Scientist: A tyrosine on one helix of the target meets side chains from both CDR1 and CDR2 of our nanobody. The target is a DUF982 domain-containing protein from Mesorhizobium.

Its sequence is: MHWFDRVSVREIATGQTRGVNSVEAAIEEMQTWPKVGPKLRAAYPVCYGVVAGEEGFTVEQARAAFVAAAKEAKVLRAE

The starting nanobody is: QVQLVETGGGLVQPGGSLRLSCTASGFISYHWLDNWVRQAPGKGLEWLSGIFDLIGRLYYADSVKGRFTISRDNAKNTLYLQMNSLQPDDTAVYFCAKGTILVFLLRRGVGDMDYWGQGTQVTVSS

The two are predicted to dock like this:
Amino acid sequence: MHWFDRVSVREIATGQTRGVNSVEAAIEEMQTWPKVGPKLRAAYPVCYGVVAGEEGFTVEQARAAFVAAAKEAKVLRAE
Amino acid sequence: QVQLVETGGGLVQPGGSLRLSCTASGFISYHWLDNWVRQAPGKGLEWLSGIFDLIGRLYYADSVKGRFTISRDNAKNTLYLQMNSLQPDDTAVYFCAKGTILVFLLRRGVGDMDYWGQGTQVTVSS
């Protein structure tokens, strides 16, 4: 697991807040979003690169990309 | 409900070519990795190739790299496998499958994919 500081998002199916603490969980959550905008498209290669162990990708980059995608999807919640 | 249907299998001579197709219908998520997998008689599942639609990345097993080409037509919701230089040991049932990128990345077994077609037989024989 590639852990990062929690990001809180609205879970689409329930409307409830979900805490996302890893790059793996971020990929799982992004897969539930029906719209595919430019931030979501940009987040997948970064998250993939971290989990695959590719050079040039960090967990912090993946977290930031996930936050941007969550803002785009209008699901980002305050802590 | 997602349905995957493979076509294009058949009998071919060694050195020949075939193009397999997989048409998807029902509720379709673009978040999935699209894959080709085969199973030779009496053997386990062998992952061959995958495409991740959102970023256009292509993946090939070493055993087929250079001979097989994966592609997709998004307008027809159809996945393709162009198979060239076929040899008798390519004889197998070929499946298309959809799964999350995590199944692939965490090296979970090929059988953990979420949706499978029924398969199409490819036989390479003189």
């Amino acid at each position: 697991m590639h852990w990062f500081d929690r990001v809180s998002v609205r879970e689409i199916a329930t409307g409830q807040t979900r805490g996302v603490n890893s790059v793996e969980a971020a990929i799982e959550e992004m897969q539930t979003w029906p719209k595919v905008g430019p931030k979501l498209r940009a987040a997948y290669p970064v998250c993939y690169g971290v989990v695959a162990g590719e050079e040039g990708f960090t967990v912090e980059q993946a977290r930031a990309a996930f936050v941007a995608a969550a803002k785009e999807a209008k699901v980002l919640r305050a802590e | 409900q997602v349905q995957l249907v493979e076509t294009g299998g058949g009998l071919v001579q060694p050195g020949g070519s075939l193009r397999l197709s997989c048409t998807a219908s029902g509720f379709i998520s673009y978040h999935w990795l699209d894959n080709w997998v085969r199973q030779a008689p009496g053997k386990g599942l062998e992952w061959l190739s995958g495409i991740f639609d959102l970023i256009g990345r292509l993946y090939y097993a070493d055993s087929v790299k250079g001979r097989f080409t994966i592609s997709r037509d998004n307008a027809k919701n159809t996945l393709y496998l162009q198979m060239n230089s076929l040899q008798p040991d390519d004889t197998a049932v070929y499946f298309c499958a959809k799964g999350t990128i995590l199944v692939f990345l965490l090296r979970r077994g090929v059988g953990d994919m979420d949706y499978w077609g029924q398969g199409t037989q490819v036989t390479v024989s003189s």

What surrounds that tyrosine?

Colleague: Every structure and binding effect we discuss is computed, and none is measured. Numbering each chain sequentially, with no antibody scheme, that tyrosine is target Y44, and binder H31, F52 and L54 gather around it. One helical turn along, target Y48 meets binder R57, Y59, I101 and L105. Binder L102 lies against another helix, at target E24, I27 and E28.

Scientist: The starting design is our incumbent. What about L to W at position 54 with I to V at position 55, both in CDR2?

Colleague: That candidate ranks lower. Binder L54 rests against target V36, R41 and Y44, and I55 against target P45. The candidate cannot be placed reliably, so its contacts are unknown. Tryptophan may be too bulky, but the two substitutions are not separated.

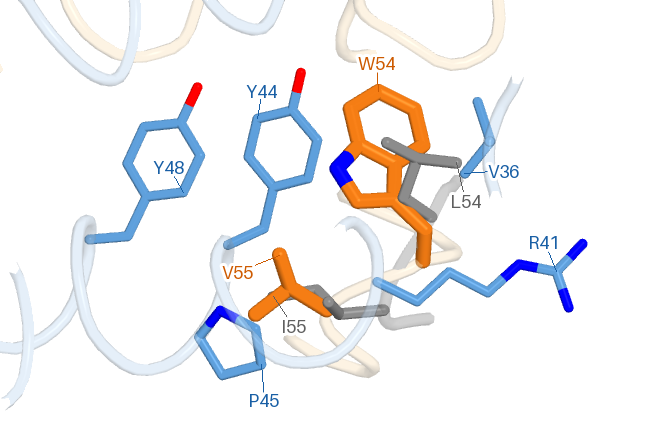
L to W at position 54 and I to V at position 55, with old side chains gray, new ones orange, and target V36, R41, Y44 and P45 blue. In every panel, a dashed line is a polar contact in that particular model; the discussion ignores those that don't recur across predictions.

Scientist: And H to G at position 31, in CDR1?

Colleague: Computed binding is about level, so the incumbent stays. Histidine touches target Q31, L40 and Y44, and hydrogen-bonds to Y44 and the W33 backbone. Glycine offers just a backbone hydrogen bond to target Q31, and binder Y59 also loses its packing against target Y48. The contacts don't explain why those losses cost so little.

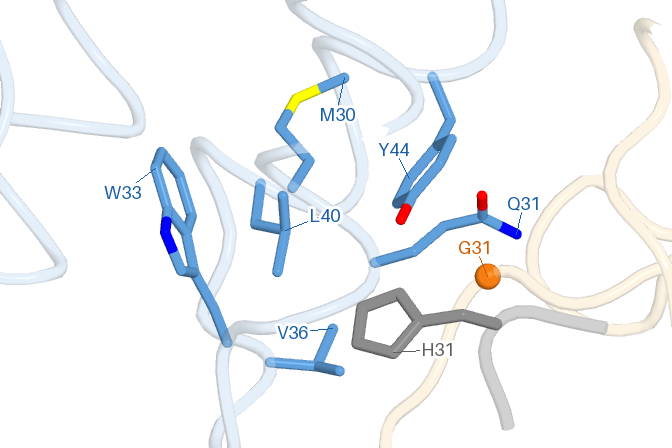
H to G at position 31, beside target Q31, W33, L40 and Y44.

Scientist: How does S to N at position 29 fare alongside I to L at position 101?

Colleague: It ranks about the same and is not kept. Either residue at 29 only grazes target Q31. In CDR3, leucine keeps isoleucine's contact with target Y48 and adds I27 and Y44, while binder L105 loses target A52. The gains and the loss may offset each other.

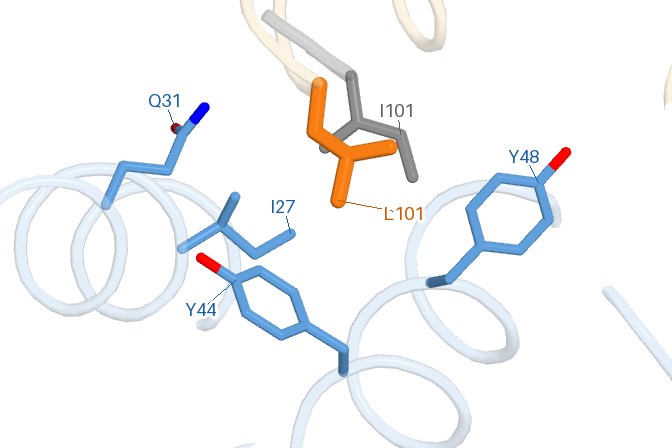
I to L at position 101, with target I27, Y44 and Y48.

Scientist: What does S to L at position 29 do?

Colleague: The ranking hardly moves, and serine stays. Serine brushes target Q31, and leucine finds no lasting partner, which suggests this position is peripheral to the interface.

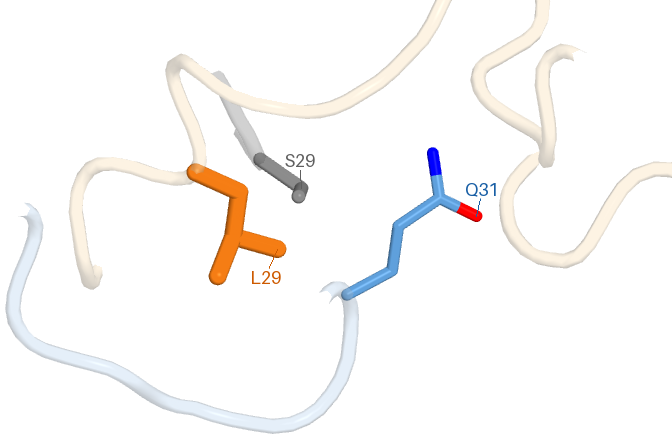
S to L at position 29, near target Q31.

Scientist: What about L to G at position 54?

Colleague: Computed binding goes down. Glycine removes the side chain that lies against target V36, R41 and Y44, and no dependable arrangement of the complex emerges. Lost hydrophobic contact or a floppier loop could be responsible.

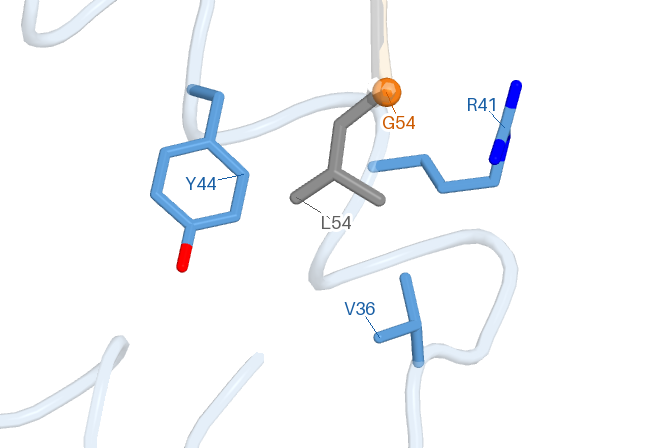
L to G at position 54, with target V36, R41 and Y44.

Scientist: And L to Y at position 54?

Colleague: This candidate also ranks lower. Its placement is uncertain, so I can't say whether tyrosine reaches leucine's partners. Since both glycine and a large ring do worse, I infer that the surface around target V36, R41 and Y44 suits a medium-sized aliphatic side chain.

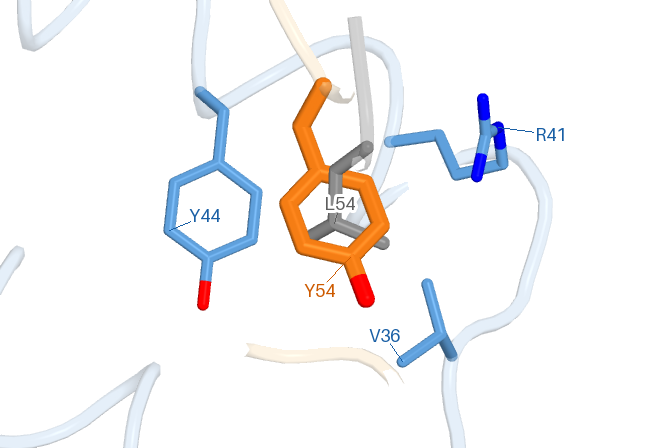
L to Y at position 54, beside target V36, R41 and Y44.

Scientist: In CDR3, what happens with L to I at position 102?

Colleague: Computed binding holds roughly steady, and leucine remains. Both isomers touch target E24 and I27, but isoleucine trades E28 for V51. The spot seems to accept either branching pattern in a hydrophobic side chain of this size.

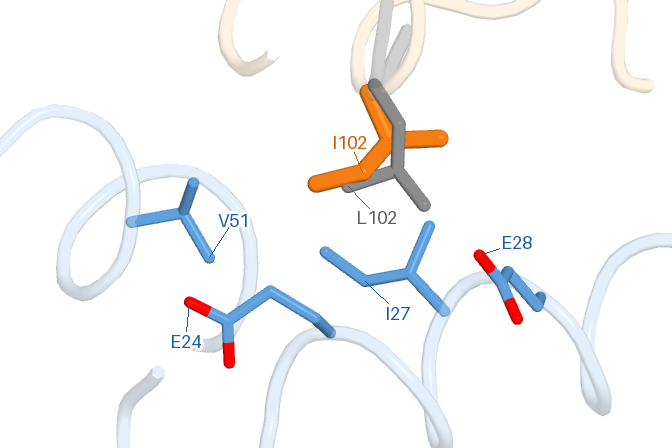
L to I at position 102, with target E24, I27, E28 and V51.

Scientist: Take H to A at position 31 together with L to H at position 102.

Colleague: The pair ranks lower. The incumbent has hydrogen bonds from H31 to the target and L102 against target I27, whereas the candidate yields no trustworthy complex. Glycine's tolerance at 31 makes me suspect the polar histidine at 102, but alanine need not behave like glycine.

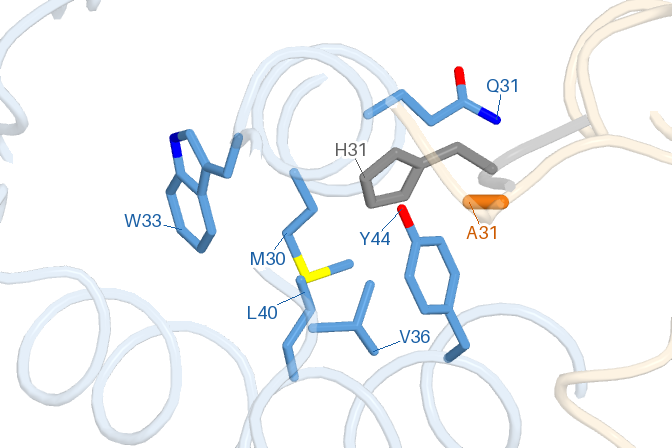
H to A at position 31, near target Q31, W33, L40 and Y44.

Scientist: What if I to S at position 55 accompanies L to H at position 102?

Colleague: Again, computed binding goes down. Hydrophobic side chains that meet target P45 and I27, respectively, both turn polar, and the new contacts cannot be read with confidence. Histidine at 102 is common to both of these candidates, which is suggestive, though neither isolates it.

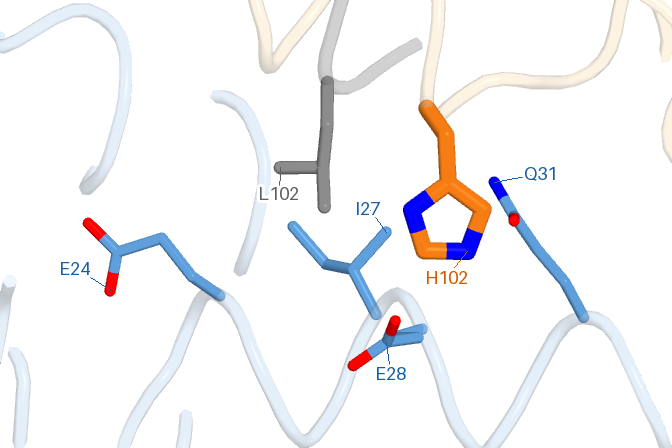
L to H at position 102, with target E24, I27, E28 and Q31.

Scientist: How about I to V at position 101?

Colleague: It roughly ties with the incumbent, which stays. Valine is a carbon smaller but still reaches target Y48, as isoleucine does. That ring apparently accepts more than one aliphatic partner here.

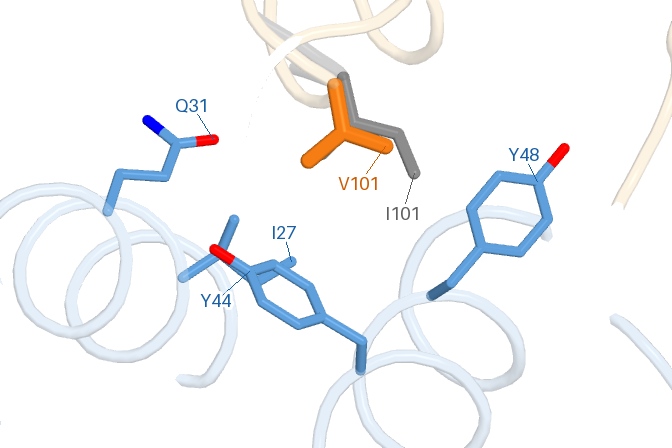
I to V at position 101, beside target I27, Y44 and Y48.

Scientist: And W to Y at position 32, in CDR1?

Colleague: That ranks higher and becomes the incumbent. Neither ring makes a persistent contact with the target, so direct contacts don't account for it. The smaller ring might change how the loop sits, but that is conjecture.

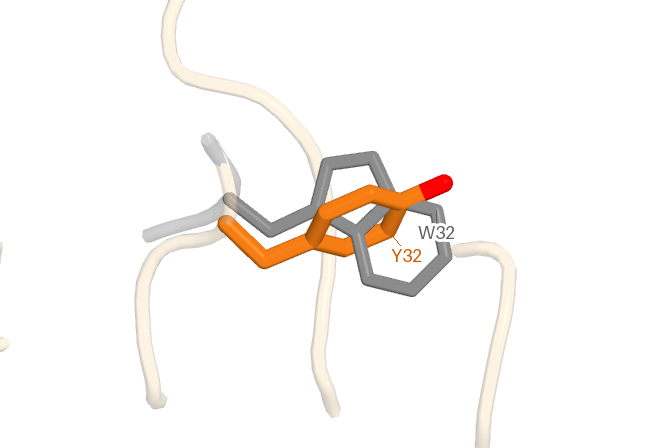
W to Y at position 32, with no target residue near enough to draw.

Scientist: With binder Y32 in place, what about H to S at position 31 and T to N at position 100?

Colleague: Computed binding goes down. In this incumbent, H31 hydrogen-bonds to target Y44 and the backbone of M30 and W33, while T100 leans on target Q31. The candidate has no well-defined position on the target. Serine may be too short for those bonds, but glycine loses such bonds at little cost, so the cause stays open.

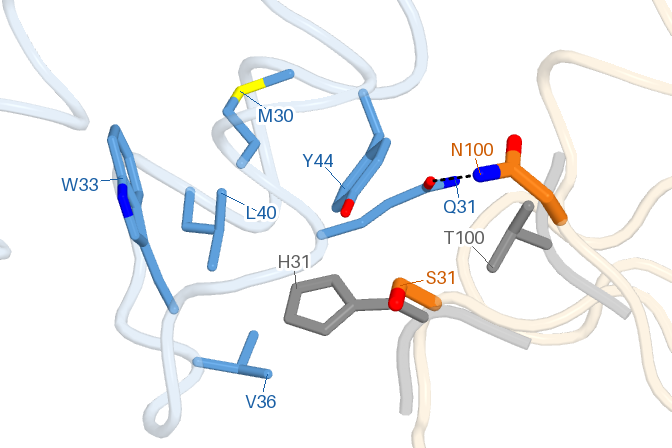
H to S at position 31 and T to N at position 100, with target M30, Q31, W33 and Y44.

Scientist: What comes of Y to F at position 59 plus T to K at position 100?

Colleague: Computed binding goes up, and both substitutions carry forward. Phenylalanine gives up tyrosine's hydrogen bond to target Y48 but stays against the ring, so that bond looks dispensable. Lysine touches target Q31 as threonine does, and binder I55 loses a contact with target Y48. Nothing there clearly explains the gain, and neither substitution can be credited alone.

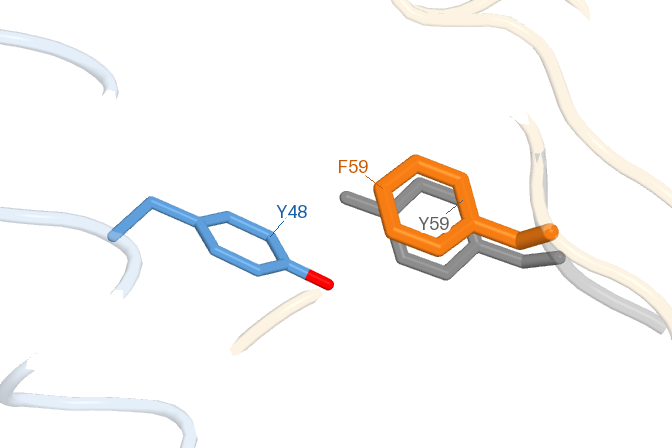
Y to F at position 59, beside target Y48.

Scientist: Then F to I at position 59?

Colleague: It ranks lower. Isoleucine scarcely reaches target Y48, where phenylalanine makes proper contact. Binder I55 regains that tyrosine, but F52 loses target Y44, and L54 loses both its packing and its backbone hydrogen bond with target R41. The aromatic ring may help seat the whole of CDR2.

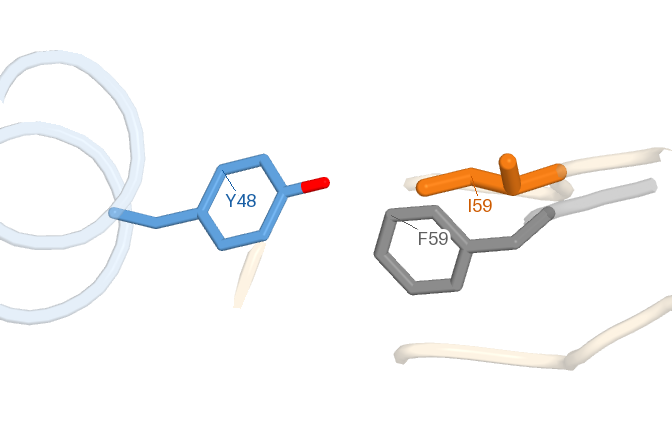
F to I at position 59, with target Y48.

Scientist: Consider F to L at position 52 with L to F at position 102.

Colleague: Computed binding goes down sharply. In the incumbent, F52 meets target Y44, while L102 lies along target E24, I27 and E28 and bonds through its backbone to Q31. The candidate's geometry is too uncertain to compare. Removing a ring at 52, crowding one in at 102, or both could be to blame.

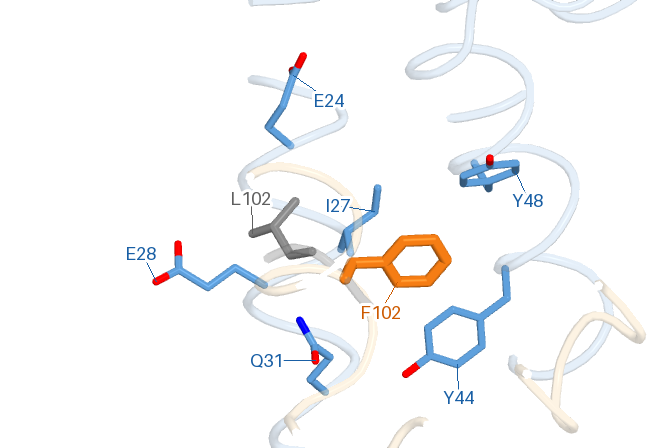
L to F at position 102, near target E24, I27, E28 and Q31.

Scientist: What about Y to N at position 30 with H to G at position 31?

Colleague: This candidate ranks far higher and is the new incumbent. Binder Y30 touches only target V36. Asparagine touches target Q31, V36 and Y44, and takes over histidine's hydrogen bonds to Y44 and the backbone of M30 and W33. Glycine merely skims target Q31 and Y44. Elsewhere, binder I55 gains target Y48 and L105 gains target A52, while binder L54 and L102 lose their backbone bonds to the target.

A compact amide can both donate and accept hydrogen bonds, and glycine plausibly gives it room to do so. Glycine alone is neutral in the starting design, but asparagine never appears without it, so the credit belongs to the pair.

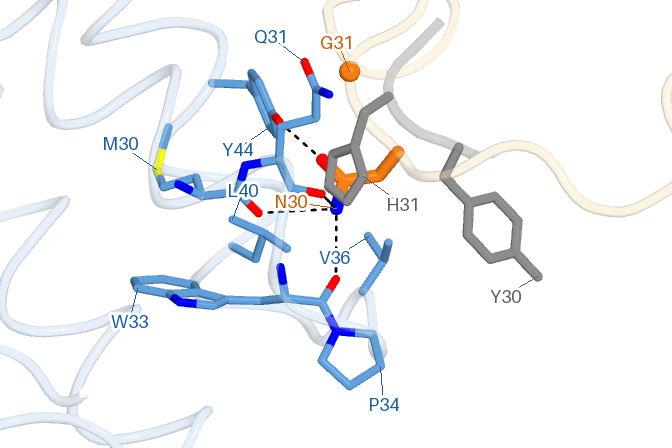
Y to N at position 30 and H to G at position 31, with target M30, Q31, W33, V36 and Y44.

Scientist: How does F to Q at position 52 do with F to L at position 59?

Colleague: It ranks far lower. Glutamine keeps little of phenylalanine's contact with target Y44, though leucine still meets target Y48 and binder I101 picks up Y44. Binder N30 loses target V36 and its bonds to the M30 and W33 backbone. One or both rings may therefore support the alignment that CDR1 needs.

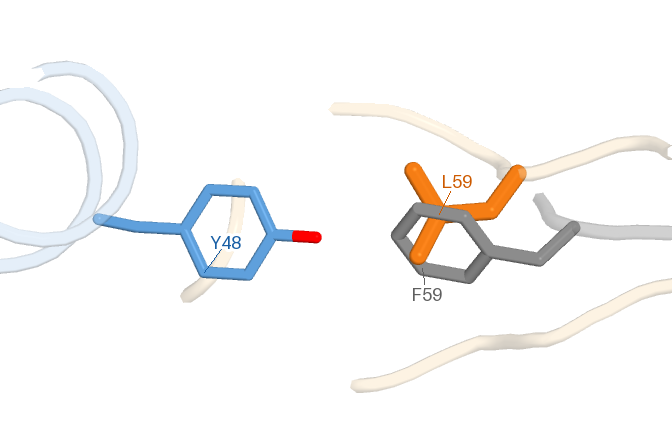
F to L at position 59, beside target Y48.

Scientist: And N to Q at position 30 with I to Y at position 55?

Colleague: Computed binding goes down a long way. Glutamine keeps asparagine's hydrogen bonds but loses contact with target Q31. Tyrosine keeps target P45 and Y48 and adds a hydrogen bond to E54, but loses isoleucine's contact with Y44. The larger side chains may fit less snugly despite the bonds, though their effects cannot be separated.

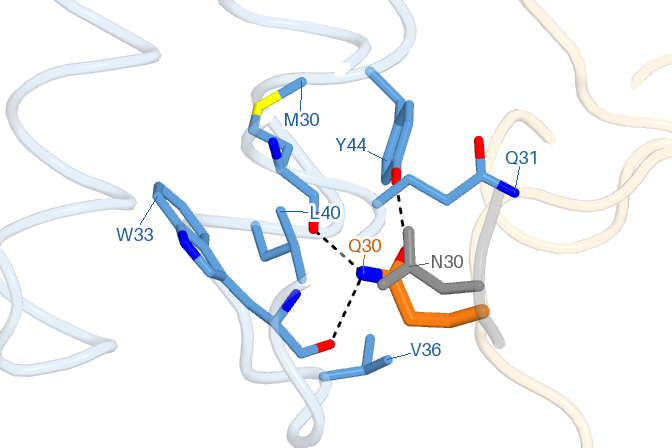
N to Q at position 30, with target M30, Q31, W33, V36 and Y44.

Scientist: Which design comes out best overall?

Colleague: The incumbent carrying N30, G31, Y32, F59 and K100. It ranks far higher than the start, and its interface is predicted with confidence.

Its sequence is: QVQLVETGGGLVQPGGSLRLSCTASGFISNGYLDNWVRQAPGKGLEWLSGIFDLIGRLFYADSVKGRFTISRDNAKNTLYLQMNSLQPDDTAVYFCAKGKILVFLLRRGVGDMDYWGQGTQVTVSS

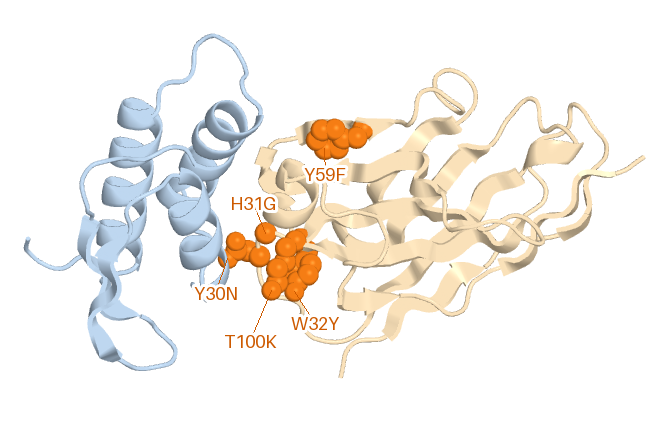
The whole final complex, with the target pale blue, the binder pale orange, and side chains that differ from the start as orange spheres.

Scientist: So what does this target want from a binder?

Colleague: The predictions favor hydrophobic cover for target Y44 and Y48, next to a compact polar anchor. That anchor is binder N30, paired with G31 and hydrogen-bonded to target Y44 and the backbone of M30 and W33. The cover comes from aromatic rings at binder 52 and 59 and aliphatic side chains at 54, 55, 101 and 105, while leucine or isoleucine at 102 meets target I27. Binder Y32 is favored without a steady contact. Binder K100 touches target Q31 and binder R57 forms a salt bridge with target E54, though neither is assessed alone.

The predictions argue against glycine or a large ring at binder 54, and against isoleucine at 59. Less certainly, because those substitutions come in pairs, they disfavor removing the ring at 52, putting histidine or phenylalanine at 102, lengthening the amide at 30, and replacing the isoleucine at 55.